# Editing a nanobody against a DUF3906 domain-containing protein

Target, a DUF3906 domain-containing protein: MNLYRFEVTLKGNEVIHVVIAAENDEDAFRLVDVEIEKHFLKLPEIQDISLYEKKKIRKGNGFVLSRLETA

Starting nanobody, numbered sequentially along the chain: DVQLVESGGGLVQPGGSLRLSCAYSGSGYTINVVDWYRQAPGKERELVAGIRIGGTNYADSTNYADSVKGRFTISRDSAKNTVYLQMNSLKPEDTAVYYCNARFRDLGISYGYWGQGTQVTVSS

Structure prediction before any mutation:
């Protein structure tokens, strides 16, 4: 079981982050669509789903989610 | 599951050369685009070079950021699922972590994988 961090690009160049727990990559990509459908009242057009990081689910593992711009 | 591994980074003097590799492996996916990005400390990740992998009826196509044209060359070895970035005439400004992004398309959606990055340092 792994924790997956995605960036999803929607039509109009909006980027959102999606975090998924899944057994493998194929399931993780499929579950991104599922989570987006749950989140939006009107389904957006997805242009890109990019996997940035994958980690095993265990104590002490996690991701820092930040904007690309830094000080 | 797909694995994407960058390699070939290191410390090099100005004017030197490095060759980065992006090896991708895994079941079921036909990678259509591979891009190299870089990110220097305190800056945004920027596109450096990309290769669109041609099918049976098309040659590969390449593109480059203006800052690297004439110095960097992107290429691939289709037999090994590996894309290379040959970096010549390196400058201190090229110092960054270099990331590979490999992408495929399915049902009109682009799916991508990012590697962990490889450090390139150009310093005397």
């Amino acid at each position: 079981m792994n924790l997956y961090r995605f960036e999803v690009t929607l039509k109009g160049n909006e980027v959102i982050h999606v975090v998924i727990a899944a057994e493998n990559d194929e399931d993780a990509f499929r579950l991104v669509d599922v989570e987006i459908e749950k989140h939006f009242l009107k389904l957006p057009e997805i242009q890109d789903i990019s996997l940035y990081e994958k980690k095993k689910i265990r104590k002490g593992n996690g991701f820092v989610l930040s904007r690309l711009e830094t000080a | 599951d797909v694995q994407l591994v960058e390699s070939g980074g290191g410390l090099v003097q100005p004017g030197g050369s490095l060759r980065l590799s992006c090896a991708y492996s895994g079941s079921g996916y036909t990678i259509n685009v591979v891009d190299w990005y870089r990110q220097a400390p305190g800056k945004e990740r920027e596109l450096v070079a990309g290769i669109r992998i041609g099918g049976t009826n098309y040659a590969d196509s390449t593109n480059y950021a203006d800052s690297v044209k004439g110095r960097f060359t992107i290429s691939r070895d289709s037999a090994k699922n590996t894309v290379y970035l040959q970096m010549n005439s390196l400058k201190p400004e090229d110092t960054a972590v270099y990331y590979c992004n490999a992408r495929f398309r399915d049902l009109g959606i682009s799916y991508g994988y990012w590697g962990q990055g490889t450090q390139v340092t150009v310093s005397s």

All structures and binding outcomes here are computational predictions, and none has been checked by experiment.

## Trial 1: N32D and F104W

The binder's N32, in CDR1, becomes aspartate, and its F104, in CDR3, becomes tryptophan. Neither original residue has a steady contact with the target.

Predicted affinity increases, and both edits enter the parent sequence, the best design so far. D32 makes no lasting contact, but W104 now rests against F29 on the target's helix. The larger ring's reach is the likelier explanation, though the edits are not separated here.

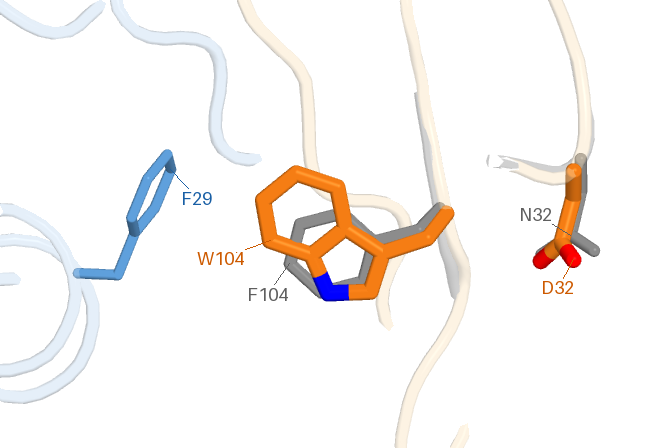
F104W and N32D near the target's F29, with old side chains in gray, new ones in orange and target residues in blue. Throughout, dashed lines are the polar contacts of just the one model drawn; the description keeps to bonds found in a majority of the models.

## Trial 2: V33T

V33 is a CDR1 residue with no consistent target contact. Threonine keeps its branched shape while adding a hydroxyl.

The edit is predicted to be advantageous and is kept. T33 doesn't engage the target either, and the salt bridge from binder D1 to target K54 disappears, so the contacts don't explain the gain.

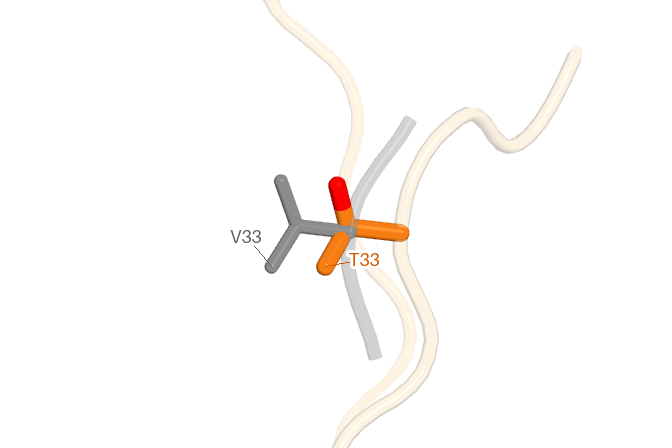
V33T, with no target residue near enough to draw.

## Trial 3: D106L

This edit swaps an acidic CDR3 residue, which holds no steady contact with the target, for a hydrophobic one.

The modelled interaction gets weaker, so D106 stays. L106 finds no partner, although binder D1 regains target K54 and binder R45 forms a salt bridge with target E7. An exposed leucine may suit the loop less well, but the contacts give no clear cause.

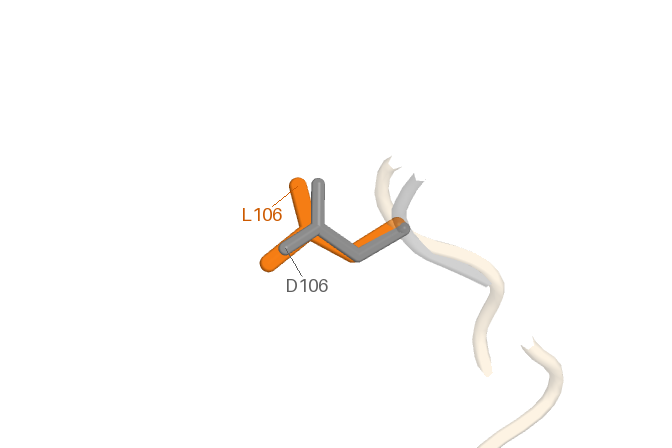
D106L, with no target residue within drawing range.

## Trial 4: Y29F

The binder's Y29, in CDR1, grazes the target's helix at E26 and F29. The edit removes its hydroxyl.

Y29F is predicted to be tolerated, with no real gain, and the parent sequence is unchanged. The phenylalanine sits more fully against the same residues, while binder R103 loses its hydrogen bond to target S50. These effects may offset each other.

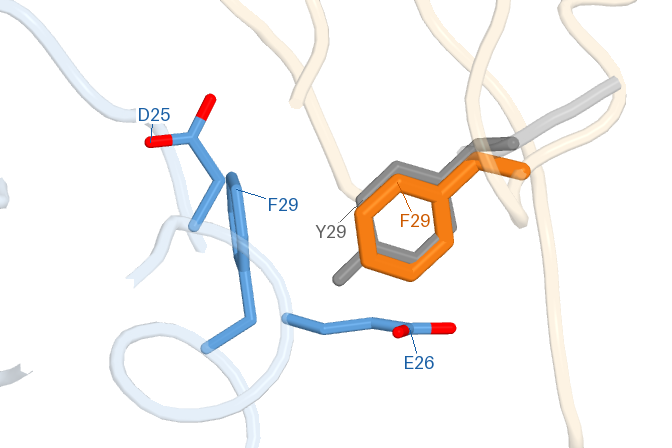
Binder Y29F beside the target's D25, E26 and F29.

## Trial 5: Y113N

In CDR3, Y113 lies against the target's F29 and L51. Asparagine is much smaller and polar.

The edit is predicted to be severely damaging and is discarded. The variant has no reliable binding pose, so its contacts can't be read. Presumably a short amide cannot cover this hydrophobic patch between helix and strand.

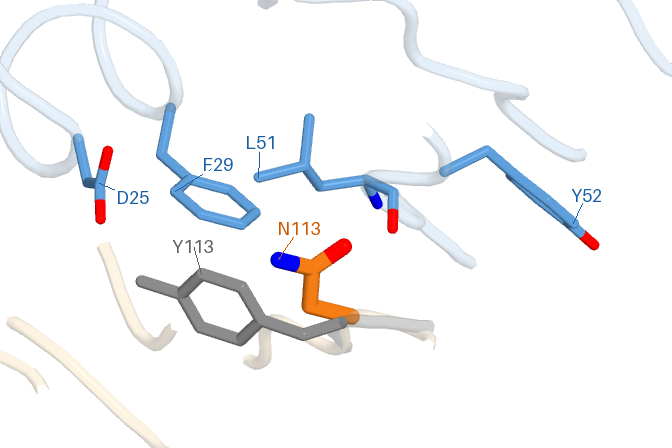
Y113N overlaid on the earlier design's pose, with target D25, F29, L51 and Y52.

## Trial 6: Y29F and I109T

Y29F is paired with a CDR3 edit. Binder Y29 lightly contacts target E26 and F29, while I109 nestles against target I46 and I49.

The modelled interface deteriorates, and neither edit is kept. The new phenylalanine again meets the helix, but T109 only skims target I46, Q47 and I49. Since Y29F alone is neutral in this parent sequence, I109T is the probable cause: a smaller, more polar side chain covers the target's isoleucines poorly.

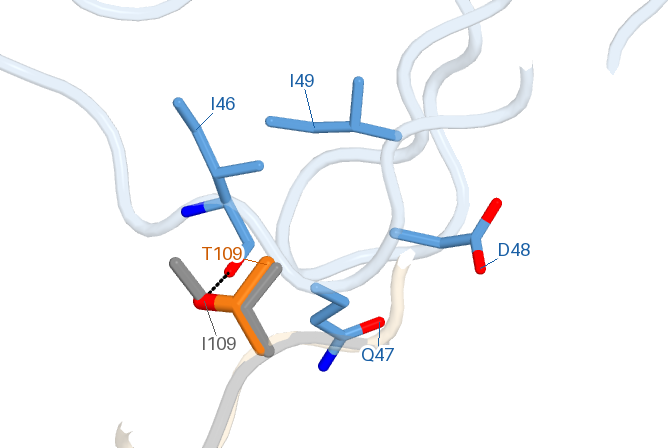
I109T with the target's I46, Q47, D48 and I49.

## Trial 7: S110G and G112R

These CDR3 positions pair with a target strand through backbone hydrogen bonds, S110 to Q47 and I49, and G112 to I49 and L51. S110 also touches and hydrogen-bonds to target D48.

Predicted affinity decreases sharply, and the pair is dropped. The backbone pairing survives, but G110 loses D48. R112 leans on target S50 and forms a salt bridge with D48, while binder R103 loses its bonds to those residues. The new arginine may simply displace the existing one, and glycine may loosen the strand. Either edit could be responsible.

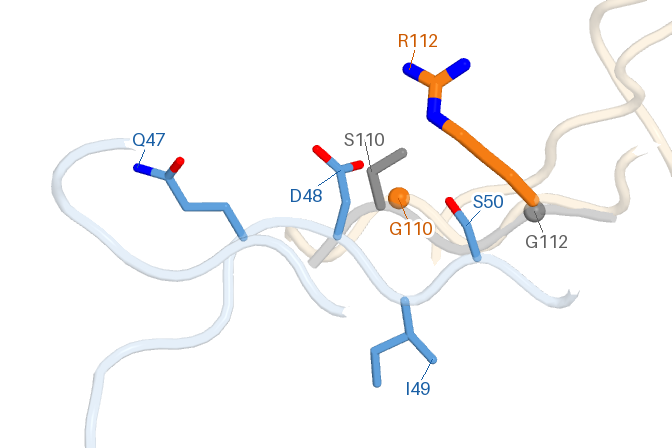
G112R and S110G along the target's Q47, D48, I49 and S50.

## Trial 8: Y111L

The ring of Y111, in CDR3, contacts the target's F29 and I49. Leucine is hydrophobic too, but smaller and not aromatic.

The modelled interaction gets much weaker, so the tyrosine remains. L111 touches the same residues, and contact partners alone don't account for the loss. A broad, flat ring probably fills this space better.

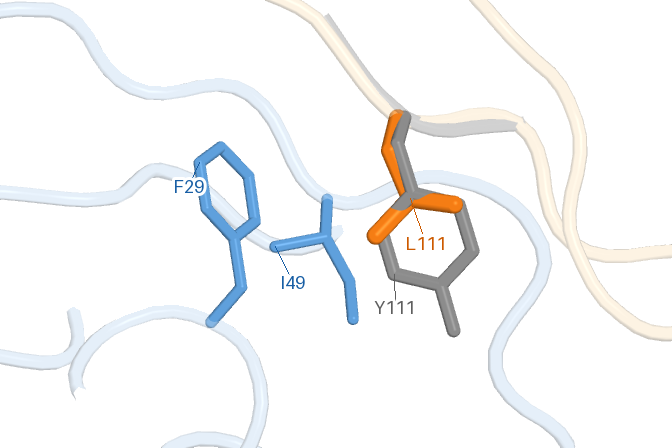
Y111L next to the target's F29 and I49.

## Trial 9: R52G and G112S

The binder's R52, in CDR2, has no stable target contact. G112 bonds through its backbone to target I49 and L51.

The modelled interface improves, and both edits are carried forward. S112 preserves the backbone pairing and adds a hydrogen bond to target S50, which binder R103 gives up. Binder R45 settles against target Y52, while G52 stays out of contact. Serine may fit the strand well, but an indirect effect of R52G is also possible.

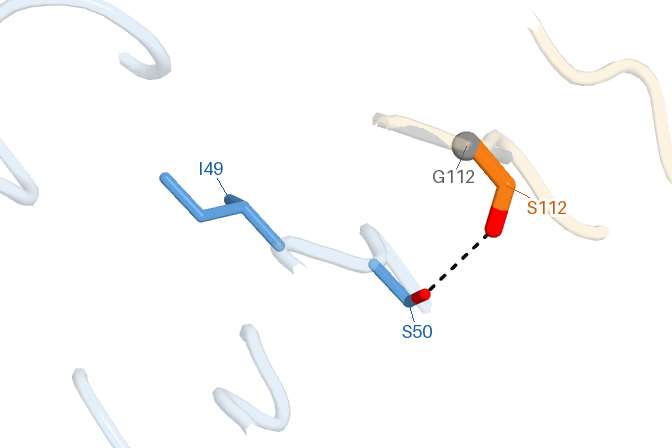
G112S beside the target's I49 and S50.

## Trial 10: I109N and S110M

Binder I109 sits against target I49. Its neighbor S110 has backbone bonds to target Q47 and I49 and also engages D48.

Together the edits are predicted to be very damaging, and both are rejected. N109 merely brushes target D33 and I46. M110 still touches D48 and bonds to I49, but the hydrogen bonds to Q47 and D48 are gone. Lost hydrophobic contact at 109 would agree with trial 6, though the frayed strand pairing could matter as much.

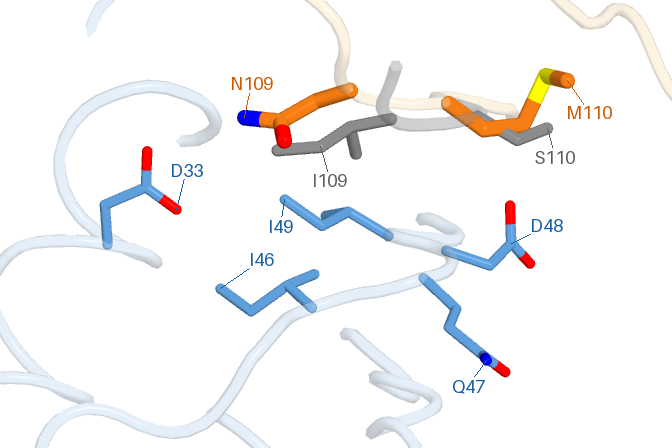
S110M and I109N with target D33, I46, Q47, D48 and I49.

## Trial 11: Y29F, W104L and Y111K

All three binder positions face the target's F29. Y29 touches it lightly, along with D25 and E26; W104 rests on it; and Y111 spans it and I49.

Predicted affinity decreases steeply, and the parent sequence stands. No dependable pose emerges. Removing two aromatic rings and putting a charge against a hydrophobic patch is a plausible cause, but the blame can't be apportioned.

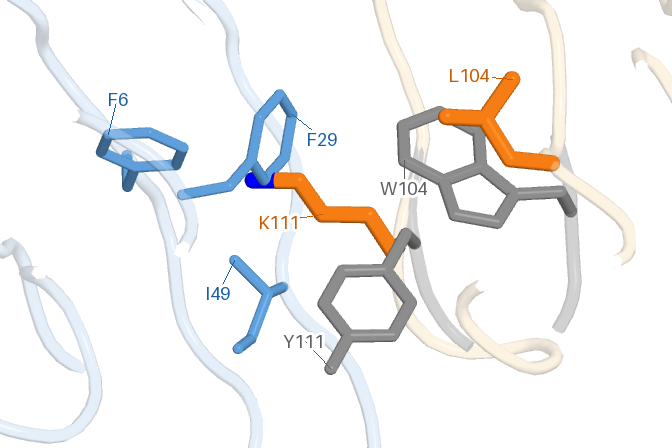
Y111K and W104L superimposed on the earlier design's pose, with target F6, F29 and I49.

## Trial 12: Y113M

Binder Y113, which covers target F29 and L51, becomes a flexible, nonpolar methionine.

The modelled interaction is essentially unchanged, and the edit is not adopted here. M113 keeps L51 but loses F29. Set beside Y113N, this suggests the position needs hydrophobic bulk more than a ring.

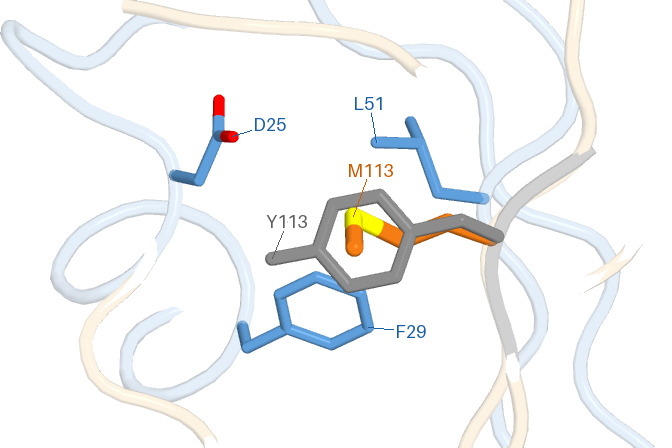
Y113M near the target's D25, F29 and L51.

## Trial 13: Y29F, L107G and Y113M

Binder Y29 grazes target D25, E26 and F29, and Y113 contacts target F29 and L51. L107, in CDR3, has no steady partner.

Predicted affinity increases, and all three edits join the parent sequence. Binder F29 lies more snugly along the helix, M113 reaches both target F29 and L51, and I109 picks up target I46. G107 makes no lasting contact but might let the loop settle. Y29F and Y113M were each neutral alone, so the gain could come from L107G or from the combination.

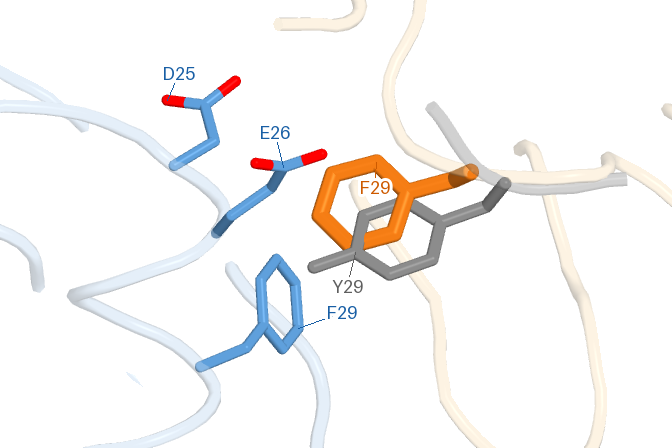
Binder Y29F against the target's D25, E26 and F29.

## Trial 14: S112G

This edit restores the starting glycine. Binder S112 has backbone bonds to target I49 and L51, plus a hydrogen bond to S50.

The reversion is predicted to be tolerated, with no advantage, so serine stays. G112 keeps the backbone pairing and loses only the S50 bond. That bond apparently adds little here, which cautions against crediting it for trial 9.

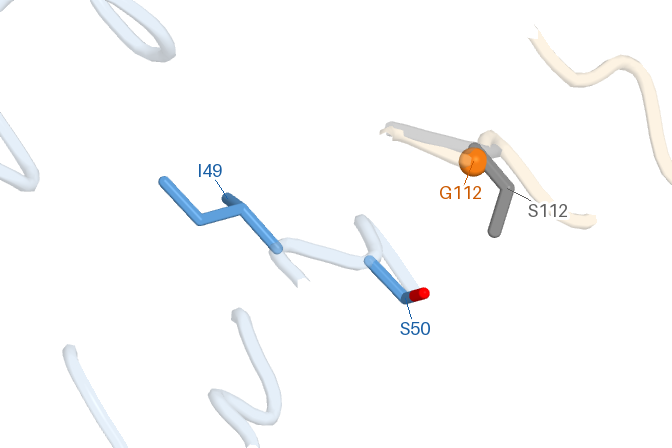
S112G alongside the target's I49 and S50.

## Trial 15: W104F

Binder W104, which rests on target F29, returns to its starting phenylalanine.

The modelled interface deteriorates markedly, and tryptophan is retained. F104 still touches target F29, so the difference probably lies in how much surface the ring covers. This isolated edit supports W104 as a source of the gain in trial 1.

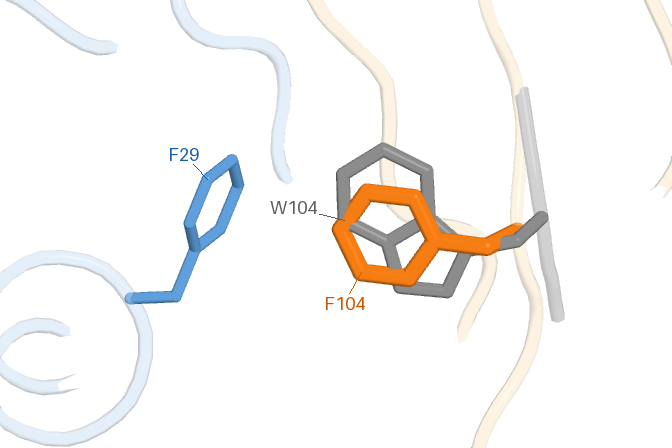
W104F next to the target's F29.

## Trial 16: M113A

Binder M113 contacts target F29 and L51. Alanine cuts its side chain back to a methyl group.

The modelled interaction gets far weaker, and methionine stays. A113 has no steady target contact, the pose shifts, and binder R103 loses its salt bridge to target D48. A large hydrophobic side chain here seems to help hold the binder in register.

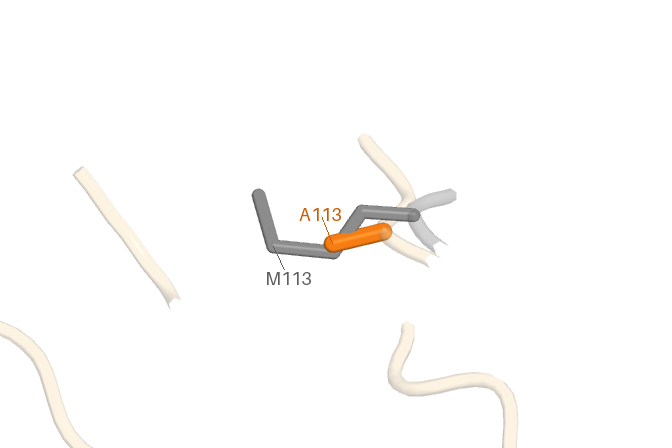
M113A with the old binder laid onto the new pose and no target residue close enough to draw.

## What this target wants from a binder

The best design comes from trial 13 and carries Y29F, N32D, V33T, R52G, F104W, L107G, G112S and Y113M. Its modelled interface is confident and far better than the starting one.

Final sequence: DVQLVESGGGLVQPGGSLRLSCAYSGSGFTIDTVDWYRQAPGKERELVAGIGIGGTNYADSTNYADSVKGRFTISRDSAKNTVYLQMNSLKPEDTAVYYCNARWRDGGISYSMWGQGTQVTVSS

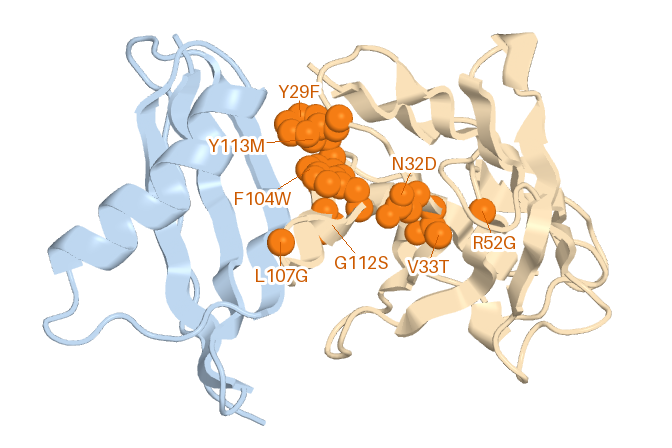
The final complex, with the target in pale blue, the binder in pale orange and side chains changed from the start as orange spheres.

The predictions favor a binder that pairs with the target's strand and covers the hydrophobic patch beside it. Binder S110, S112 and W114 make backbone hydrogen bonds to target Q47, I49 and L51. Serine or glycine serves at 112, while 110 is safest left as serine, having been changed only in unfavorable pairs.

Around target F29, I49 and L51, the models prefer tryptophan at binder position 104, tyrosine at 111, and methionine or tyrosine at 113. Isoleucine suits 109, facing target I46 and I49, and either phenylalanine or tyrosine fits binder position 29. At the edges, binder R103 pairs with target D48, D1 and V2 bond to target D25, and R45 and W114 contact target Y52, though none of these binder residues was edited.

The predictions argue against smaller side chains at 104 and 111, small or strongly polar ones at 109 and 113, leucine at 106 and, less certainly, an arginine at 112 competing for target D48.